Tuning a minibinder against a response regulatory domain

The target is a response regulatory domain-containing protein from Candidatus Roizmanbacteria.

Target sequence: MSNHFALIIEPNDSLLVPYAHVHKNFITERQSSIQSALAILAQKHPDIVFISASYSISKIIDILDAVKNKSIETLIPVVFVVDLSHKISHIPGTSWGNKLAILSSISSISEYNSTLDRVFSAQ

Starting binder sequence: SNIPYELRTPEQQREEDERIRRLLSAIARFLDAIEGIRQLKKAGKTGSEEYKSLLRMKKGLKKRIVRLE

Structure prediction before any mutation:
């Protein structure tokens, strides 16, 4: 059984994160406001962050900055969950490397697992 | 972004995918610049060309993020 802690940041009226996939592998905590998510990041150390891409860009920047500041030896992976039919394996040309990924809210369990393997792998 | 992604043409979907990719890249680079600025401030190098270059880069990336939003 996994000991991983997942922070899930998505609006209350949205289930864009494939919760069934995350629930099987993680201890999860769901937050719907950016302020409450930032409070969790200040108090706890998630192993991965899932965030809906529906939040404003300024709020997404606040979360990414907080995740970067919370990261110690390696960056905590951040997965954007979007309403798109494809995913990007990594964001080239940054220090984030494979730690920043996009996952569709309609992803199969195979696509979800492949994304997790990628973001948890060594750069 | 007003039309749900599924209702867009395949070409519009590809354009949105590329926009999101570029936006995330710009955000990541913006945060890299902010960290570099923090480190140079800590090292007392706020007069350096490296510091001035990072300030210009941060400003340019902020504008790119706004355009891609």
């Amino acid at each position: 059984m996994s000991n991983h802690f997942a922070l899930i940041i998505e609006p209350n009226d949205s289930l864009l994160v494939p919760y069934a996939h995350v629930h099987k592998n993680f201890i999860t905590e769901r937050q719907s406001s950016i302020q409450s998510a930032l409070a969790i990041l200040a108090q706890k150390h998630p192993d991965i962050v899932f965030i809906s891409a529906s939040y404003s860009i300024s709020k997404i920047i606040d979360i990414l900055d907080a995740v970067k500041n919370k990261s110690i030896e390696t960056l905590i992976p951040v997965v954007f969950v979007v309403d798109l039919s494809h995913k990007i394996s990594h964001i080239p040309g940054t220090s984030w490397g494979n730690k920043l990924a996009i996952l569709s809210s309609i992803s199969s369990i195979s696509e979800y697992n492949s994304t997790l393997d990628r973001v948890f792998s060594a750069q | 972004s007003n039309i749900p992604y599924e209702l867009r043409t395949p070409e519009q979907q590809r354009e949105e995918d590329e926009r999101i990719r570029r936006l995330l890249s710009a955000i990541a680079r913006f945060l890299d610049a902010i960290e570099g600025i923090r480190q140079l401030k800590k090292a007392g190098k706020t007069g350096s060309e490296e510091y001035k270059s990072l300030l210009r880069m941060k400003k340019g990336l902020k504008k790119r993020i706004v355009r891609l939003e």

Every structure and binding outcome here comes from computation, not from experiment.

The first candidate is R21E+R38L, both in the binder's first helix. R21 rests against target I88, while R38 only grazes target N69. Relative to the starting binder, the predicted effect on binding is essentially nothing. E21 has no stable partner, L38 meets target K68, and binder E35 gains a salt bridge to that lysine. Losses and gains may cancel, and the starting binder remains the parent sequence.

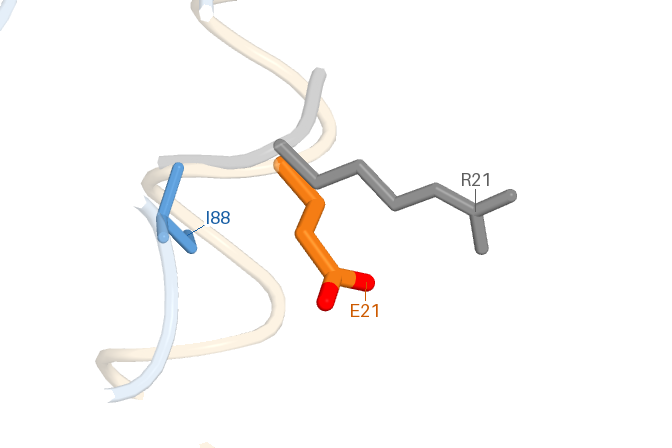
R21E near target I88, with the old binder laid onto the new pose, the old side chain in gray, the new one in orange and target residues in blue. Throughout, dashed lines are the polar contacts of just the one model drawn; the text follows the consensus of the predictions, so the two can differ.

I34R+E35R changes two first-helix residues that have no lasting contact with the target. This variant shows a gain in predicted affinity. Both arginines form salt bridges with target D65, and R35 also lies along target K68 and hydrogen bonds to N69. Elsewhere, binder Y5 reaches target S85, and binder R21 reaches target P92 and the H90 backbone. Long, positive side chains probably suit the acidic D65, though neither mutation can be credited alone. This candidate becomes the parent sequence.

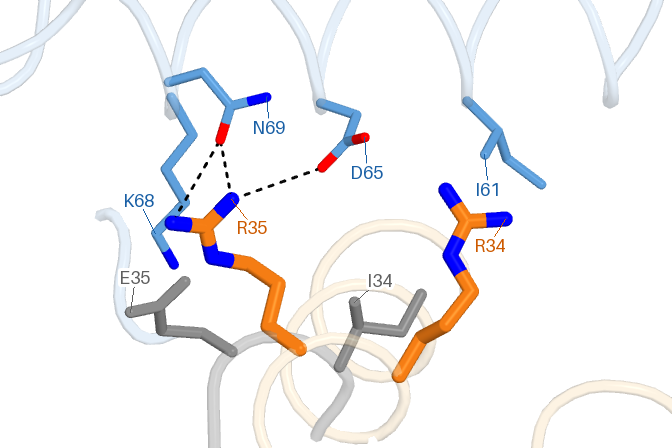
I34R+E35R with target I61, D65, K68 and N69.

Q13I+R29Q alters the same helix, where Q13 brushes target H86 and R29 hydrogen bonds to the backbone of target G93. The pair is predicted to leave complex formation about as it was. I13 settles against H86, while Q29 only skims G93. A nonpolar contact seems to offset a lost hydrogen bond, and neither mutation is kept.

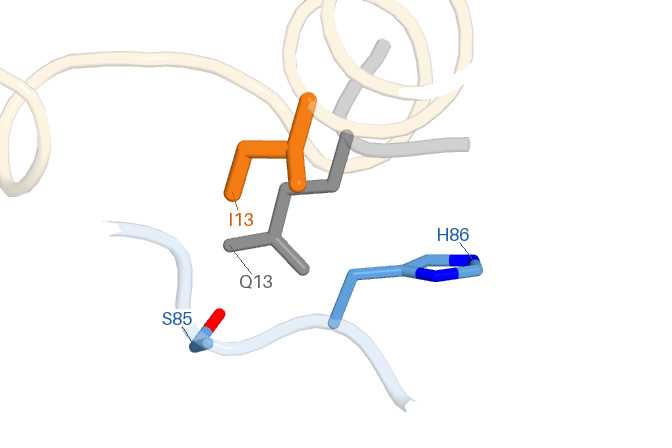
Q13I with target S85 and H86.

In E6G+D17E, the binder's loop residue E6 has no regular partner, and first-helix D17 touches target H86 and I88. Against the parent sequence, the variant is predicted to bind tighter. G6 also stays out of contact, while E17 touches target L84 and I88. Binder Y5 now meets target D83, and binder Q13 hydrogen bonds to the backbone of target S85. The longer glutamate may fit this target loop better, or removing a negative charge near D83 may help. Both mutations are carried forward.

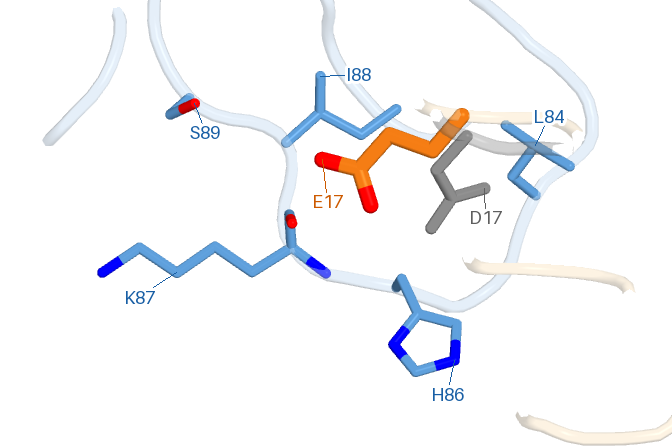
D17E with target L84, H86, K87, I88 and S89.

L24H replaces a first-helix leucine nestled among target F80, I91 and I102. Modelled binding is far worse than that of the parent sequence. H24 reaches the same residues, but binder Q13 loses its bond to target S85 and binder R21 leaves target I91. New contacts from binder I20, R38 and I65 do not make up the difference. In this sequence context, a polar ring may be a poor substitute for leucine among hydrophobic neighbors. The mutation is dropped.

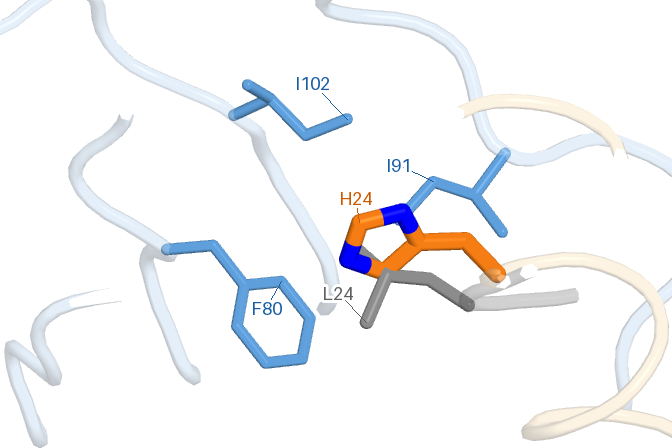
L24H with target F80, I91 and I102.

L24K+E69N changes that leucine together with the binder's terminal E69, which leans on target I57. The variant is expected to be far less able to bind and is discarded. No reliable arrangement of the complex emerges, so there are no new contacts to read. The cost of burying a lysine's charge is a plausible cause, although E69N may contribute.

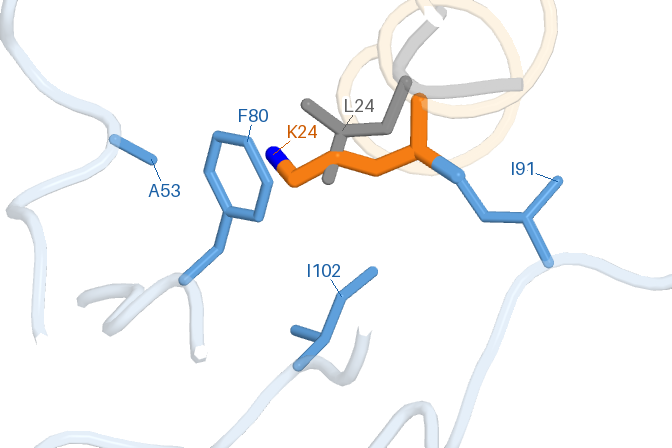
L24K with target A53, F80, I91 and I102.

I20F+S25A lies in the first helix, where I20 touches target V82 and S25 sits at the fringe of target I91, P92 and T94. What the pair does to predicted binding is improve it. F20 spreads across target A53, F80, V82 and I102, while A25 remains as peripheral as the serine. The aromatic ring may fill the hydrophobic surface more fully, and alanine may steady the helix, but their shares are unknown. Both enter the parent sequence.

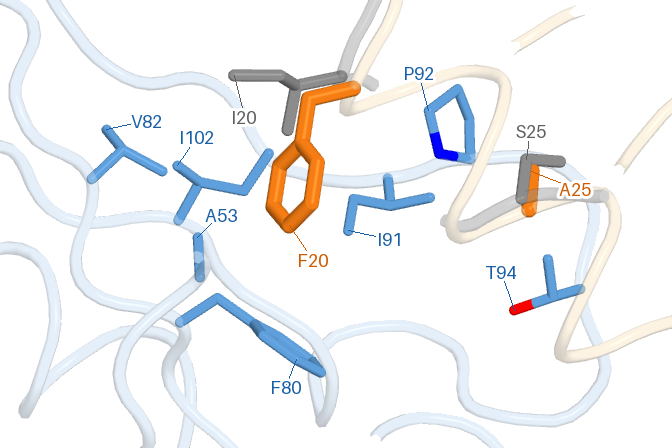
I20F+S25A with target A53, F80, V82, I91, P92, T94 and I102.

Y5P+L24T replaces a binder loop tyrosine lying against target D83 and L84, and the leucine facing target F80, I91 and I102. The computed result is a large loss in affinity. P5 hardly reaches D83, and T24 keeps F80 and I91 but loses I102. A short, polar threonine probably underfills the site, and losing the tyrosine ring may add to the cost. The parent sequence stands.

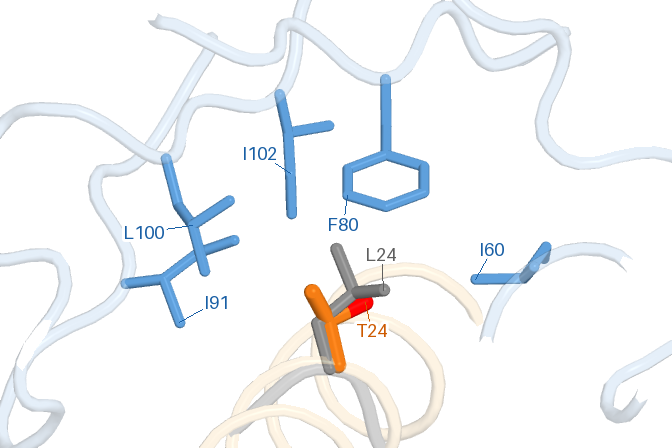
L24T with target I60, F80, I91, L100 and I102.

In P10T+D32N, first-helix P10 has no steady partner, whereas D32 makes a salt bridge with target K68 and a hydrogen bond with target S95. The pair is predicted to strongly disfavor complex formation and is set aside. T10 stays off the target, and N32 retains only a hydrogen bond to K68. Asparagine is close to aspartate in shape, which suggests that the charge matters, though an effect of P10T cannot be excluded.

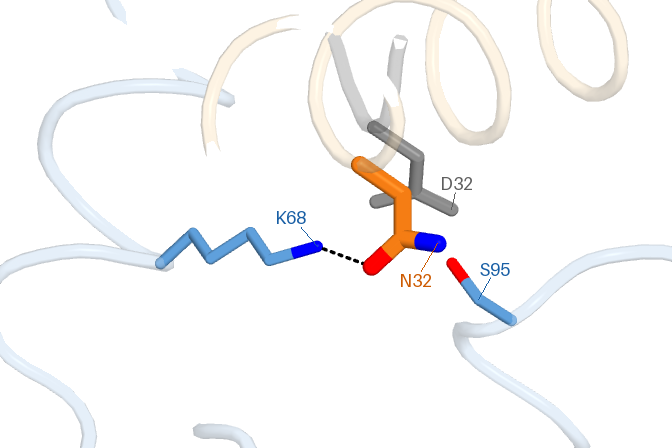
D32N with target K68 and S95.

F20I+L24E changes the binder residues that together cover target A53, F80, V82, I91 and I102. Compared with the parent sequence, the variant is predicted to bind far more weakly, and it is not kept. I20 touches target V82 and L84, and E24 reaches only I102. The binder shifts, gaining contacts through Y5 while R21, I27 and A28 lose target I91, I61 and T94, respectively. A carboxylate is costly to strip of water and may push the helix away from the hydrophobic patch.

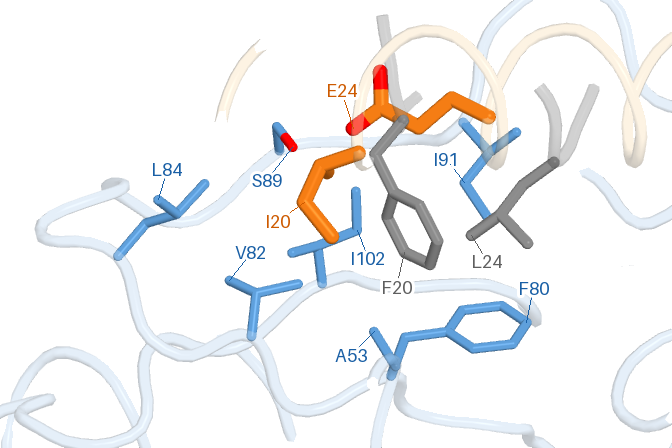
F20I+L24E with target A53, F80, V82, L84, S89, I91 and I102.

E16W+A25M enlarges two first-helix residues: E16, which contacts target L84, and A25, at the edge of target I91, P92 and T94. Computed binding is worse than that of the parent sequence, which is retained. W16 meets target V82 instead, M25 makes the same faint contacts as alanine, and binder Q13 gains a hydrogen bond to the backbone of target D83. These contacts do not explain the loss.

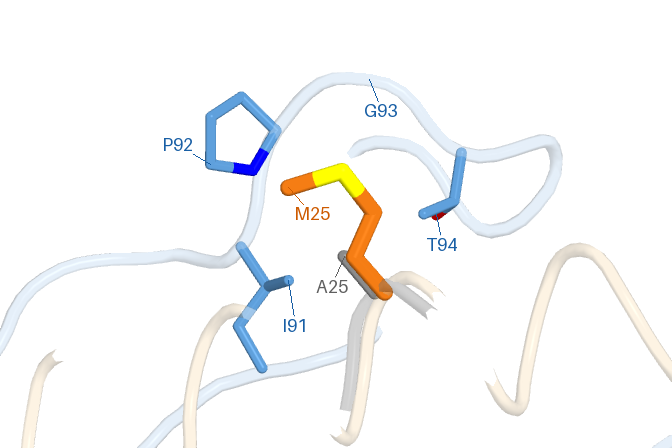
A25M with target I91, P92, G93 and T94.

D32M+R34L replaces binder D32, the partner of target K68 and S95, and binder R34, which pairs with target D65. The mutations are expected to leave the binder much less able to bind, and both are dropped. The model cannot place this variant with confidence. Nonpolar side chains cannot form either salt bridge, which likely matters, but the two effects are not separated.

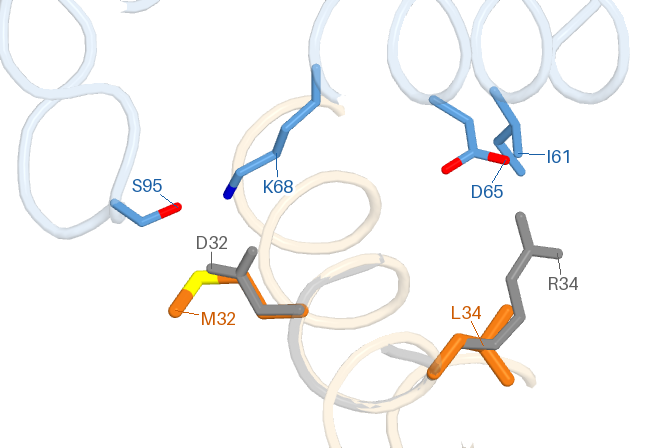
D32M+R34L laid onto the earlier design's pose, with target I61, D65, K68 and S95.

E16Q+R29I revisits binder E16, beside target L84, and binder R29, now only lightly touching target G93 and T94. The predicted effect on binding is next to nothing. Q16 keeps the L84 contact and I29 rests on T94. Neither position appears to depend on its charge, and the parent sequence is unchanged.

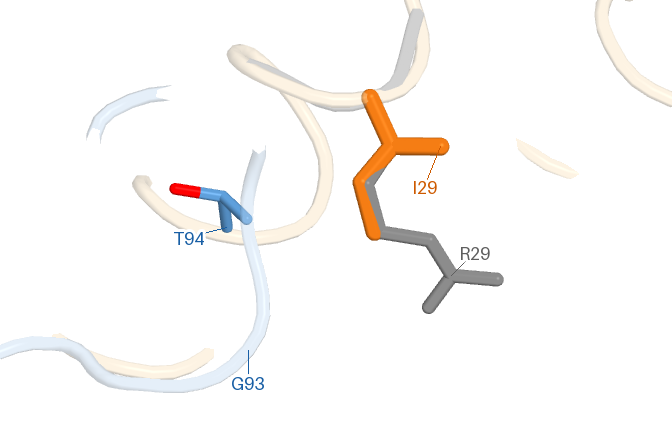
R29I with target G93 and T94.

L24R+E69L changes the binder leucine among target F80, I91 and I102, and the terminal glutamate beside target I57. Evaluated against the target, it shows a large loss in predicted affinity and is discarded. No trustworthy pose is found. As with lysine and glutamate, a charge at position 24 probably conflicts with the hydrophobic site, though each of these comes with a second mutation.

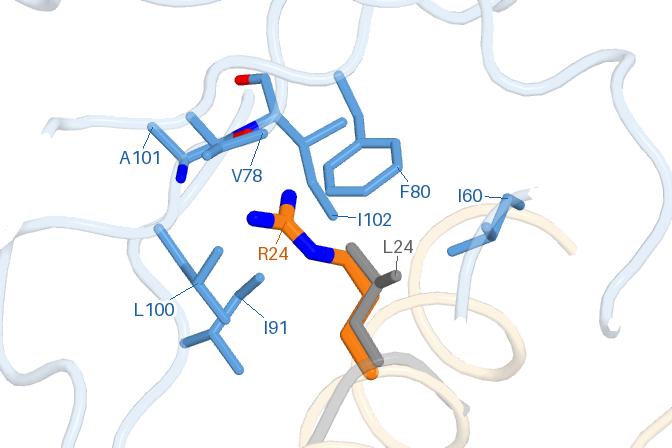
L24R laid onto the earlier design's pose, with target residues including I60, F80, I91 and I102.

L31V shortens a first-helix side chain that contacts target L64 and D65. The mutation is predicted to favor complex formation. V31 keeps both neighbors and adds target I61. Binder R35 gains a hydrogen bond to the D65 backbone, and binder R38 forms a salt bridge with its side chain. The compact valine may let the two helices sit together more snugly, helping the arginines reach. Here the gain belongs to a single mutation, which joins the parent sequence.

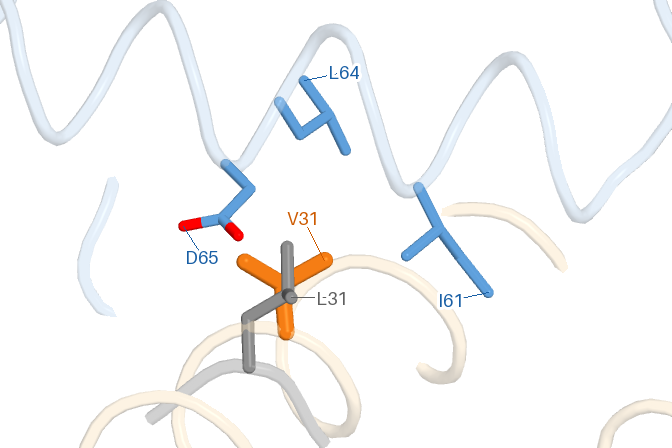
L31V with target I61, L64 and D65.

L24H+K63E replaces the leucine contacting target F80, I91 and I102, along with a lysine in the binder's second helix that has no stable target contact. Variant and parent sequence are predicted to bind about the same, so the parent stays. H24 touches only F80, E63 remains free of the target, and binder R21 gains a hydrogen bond to the backbone of target H90. The contacts do not explain why histidine is tolerated this time. K63E or the intervening I20F, S25A and L31V may compensate, so a mutation's cost in one background need not carry over to another.

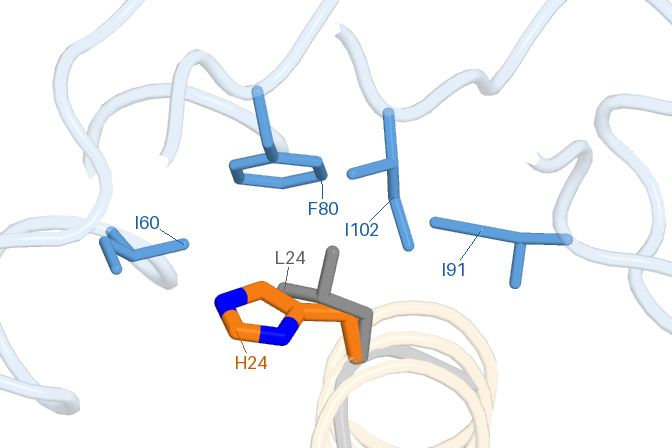
L24H with target I60, F80, I91 and I102.

G6E+F20I restores two of the binder's starting residues. Loop residue G6 has no lasting partner, and F20 lies against target A53, V82 and I102. Predicted binding is on par with that of the parent sequence, which is kept. E6 makes no steady contact, and I20 touches target L84. Unless the two mutations offset each other, neither G6 nor F20 is essential here, a caution against crediting them with the earlier paired gains.

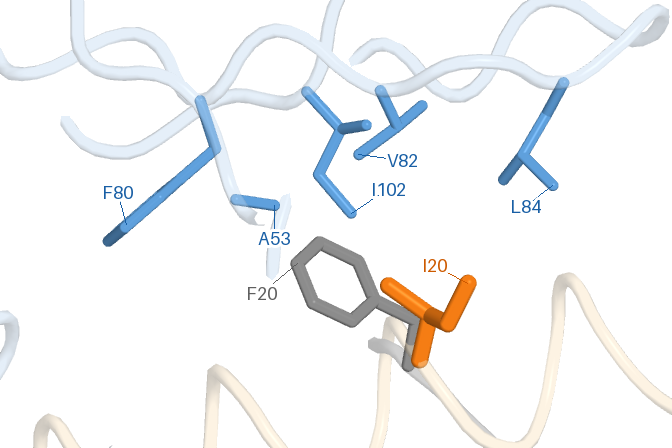
F20I with target A53, F80, V82, L84 and I102.

The best design overall is E6G+D17E+I20F+S25A+L31V+I34R+E35R. It is predicted to bind far better than the starting binder, with a confidently modelled interface.

Final binder sequence: SNIPYGLRTPEQQREEEERFRRLLAAIARFVDARRGIRQLKKAGKTGSEEYKSLLRMKKGLKKRIVRLE

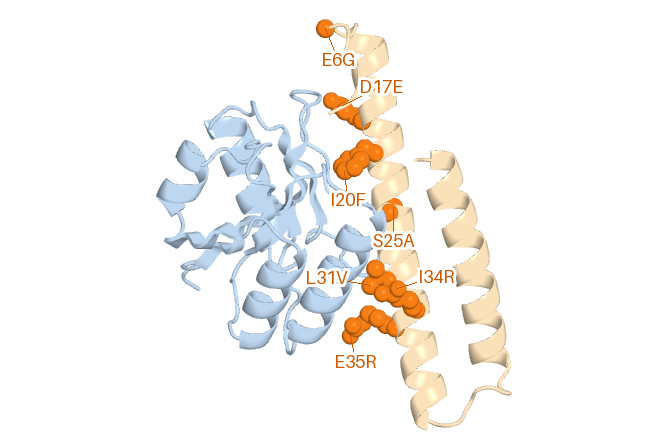
The whole final complex, with the target in pale blue, the binder in pale orange and side chains that differ from the start as orange spheres.

The predictions favor a binder whose first helix offers a hydrophobic face followed by a charged patch. On the hydrophobic face, binder L24 sits among target F80, I91 and I102, and binder F20 covers target A53, V82 and I102, although isoleucine can also serve at 20. Binder L23, I27, F30 and V31 line the target helix bearing I57, I60, I61 and L64, with valine preferred over leucine at 31. In the charged patch, the predictions favor aspartate at binder position 32 for target K68 and S95, and arginines at 34, 35 and 38 around target D65, with R34 also reaching target D62. Toward the other end of the helix, binder E17 hydrogen bonds to the backbone of target S85.

The predictions argue against charged residues or threonine at binder position 24, and histidine there is at best neutral. They also disfavor variants that remove the charge at 32 or add bulk at 16 and 25 together. Most of these lessons come from paired mutations, so they apply most firmly to the combinations tried.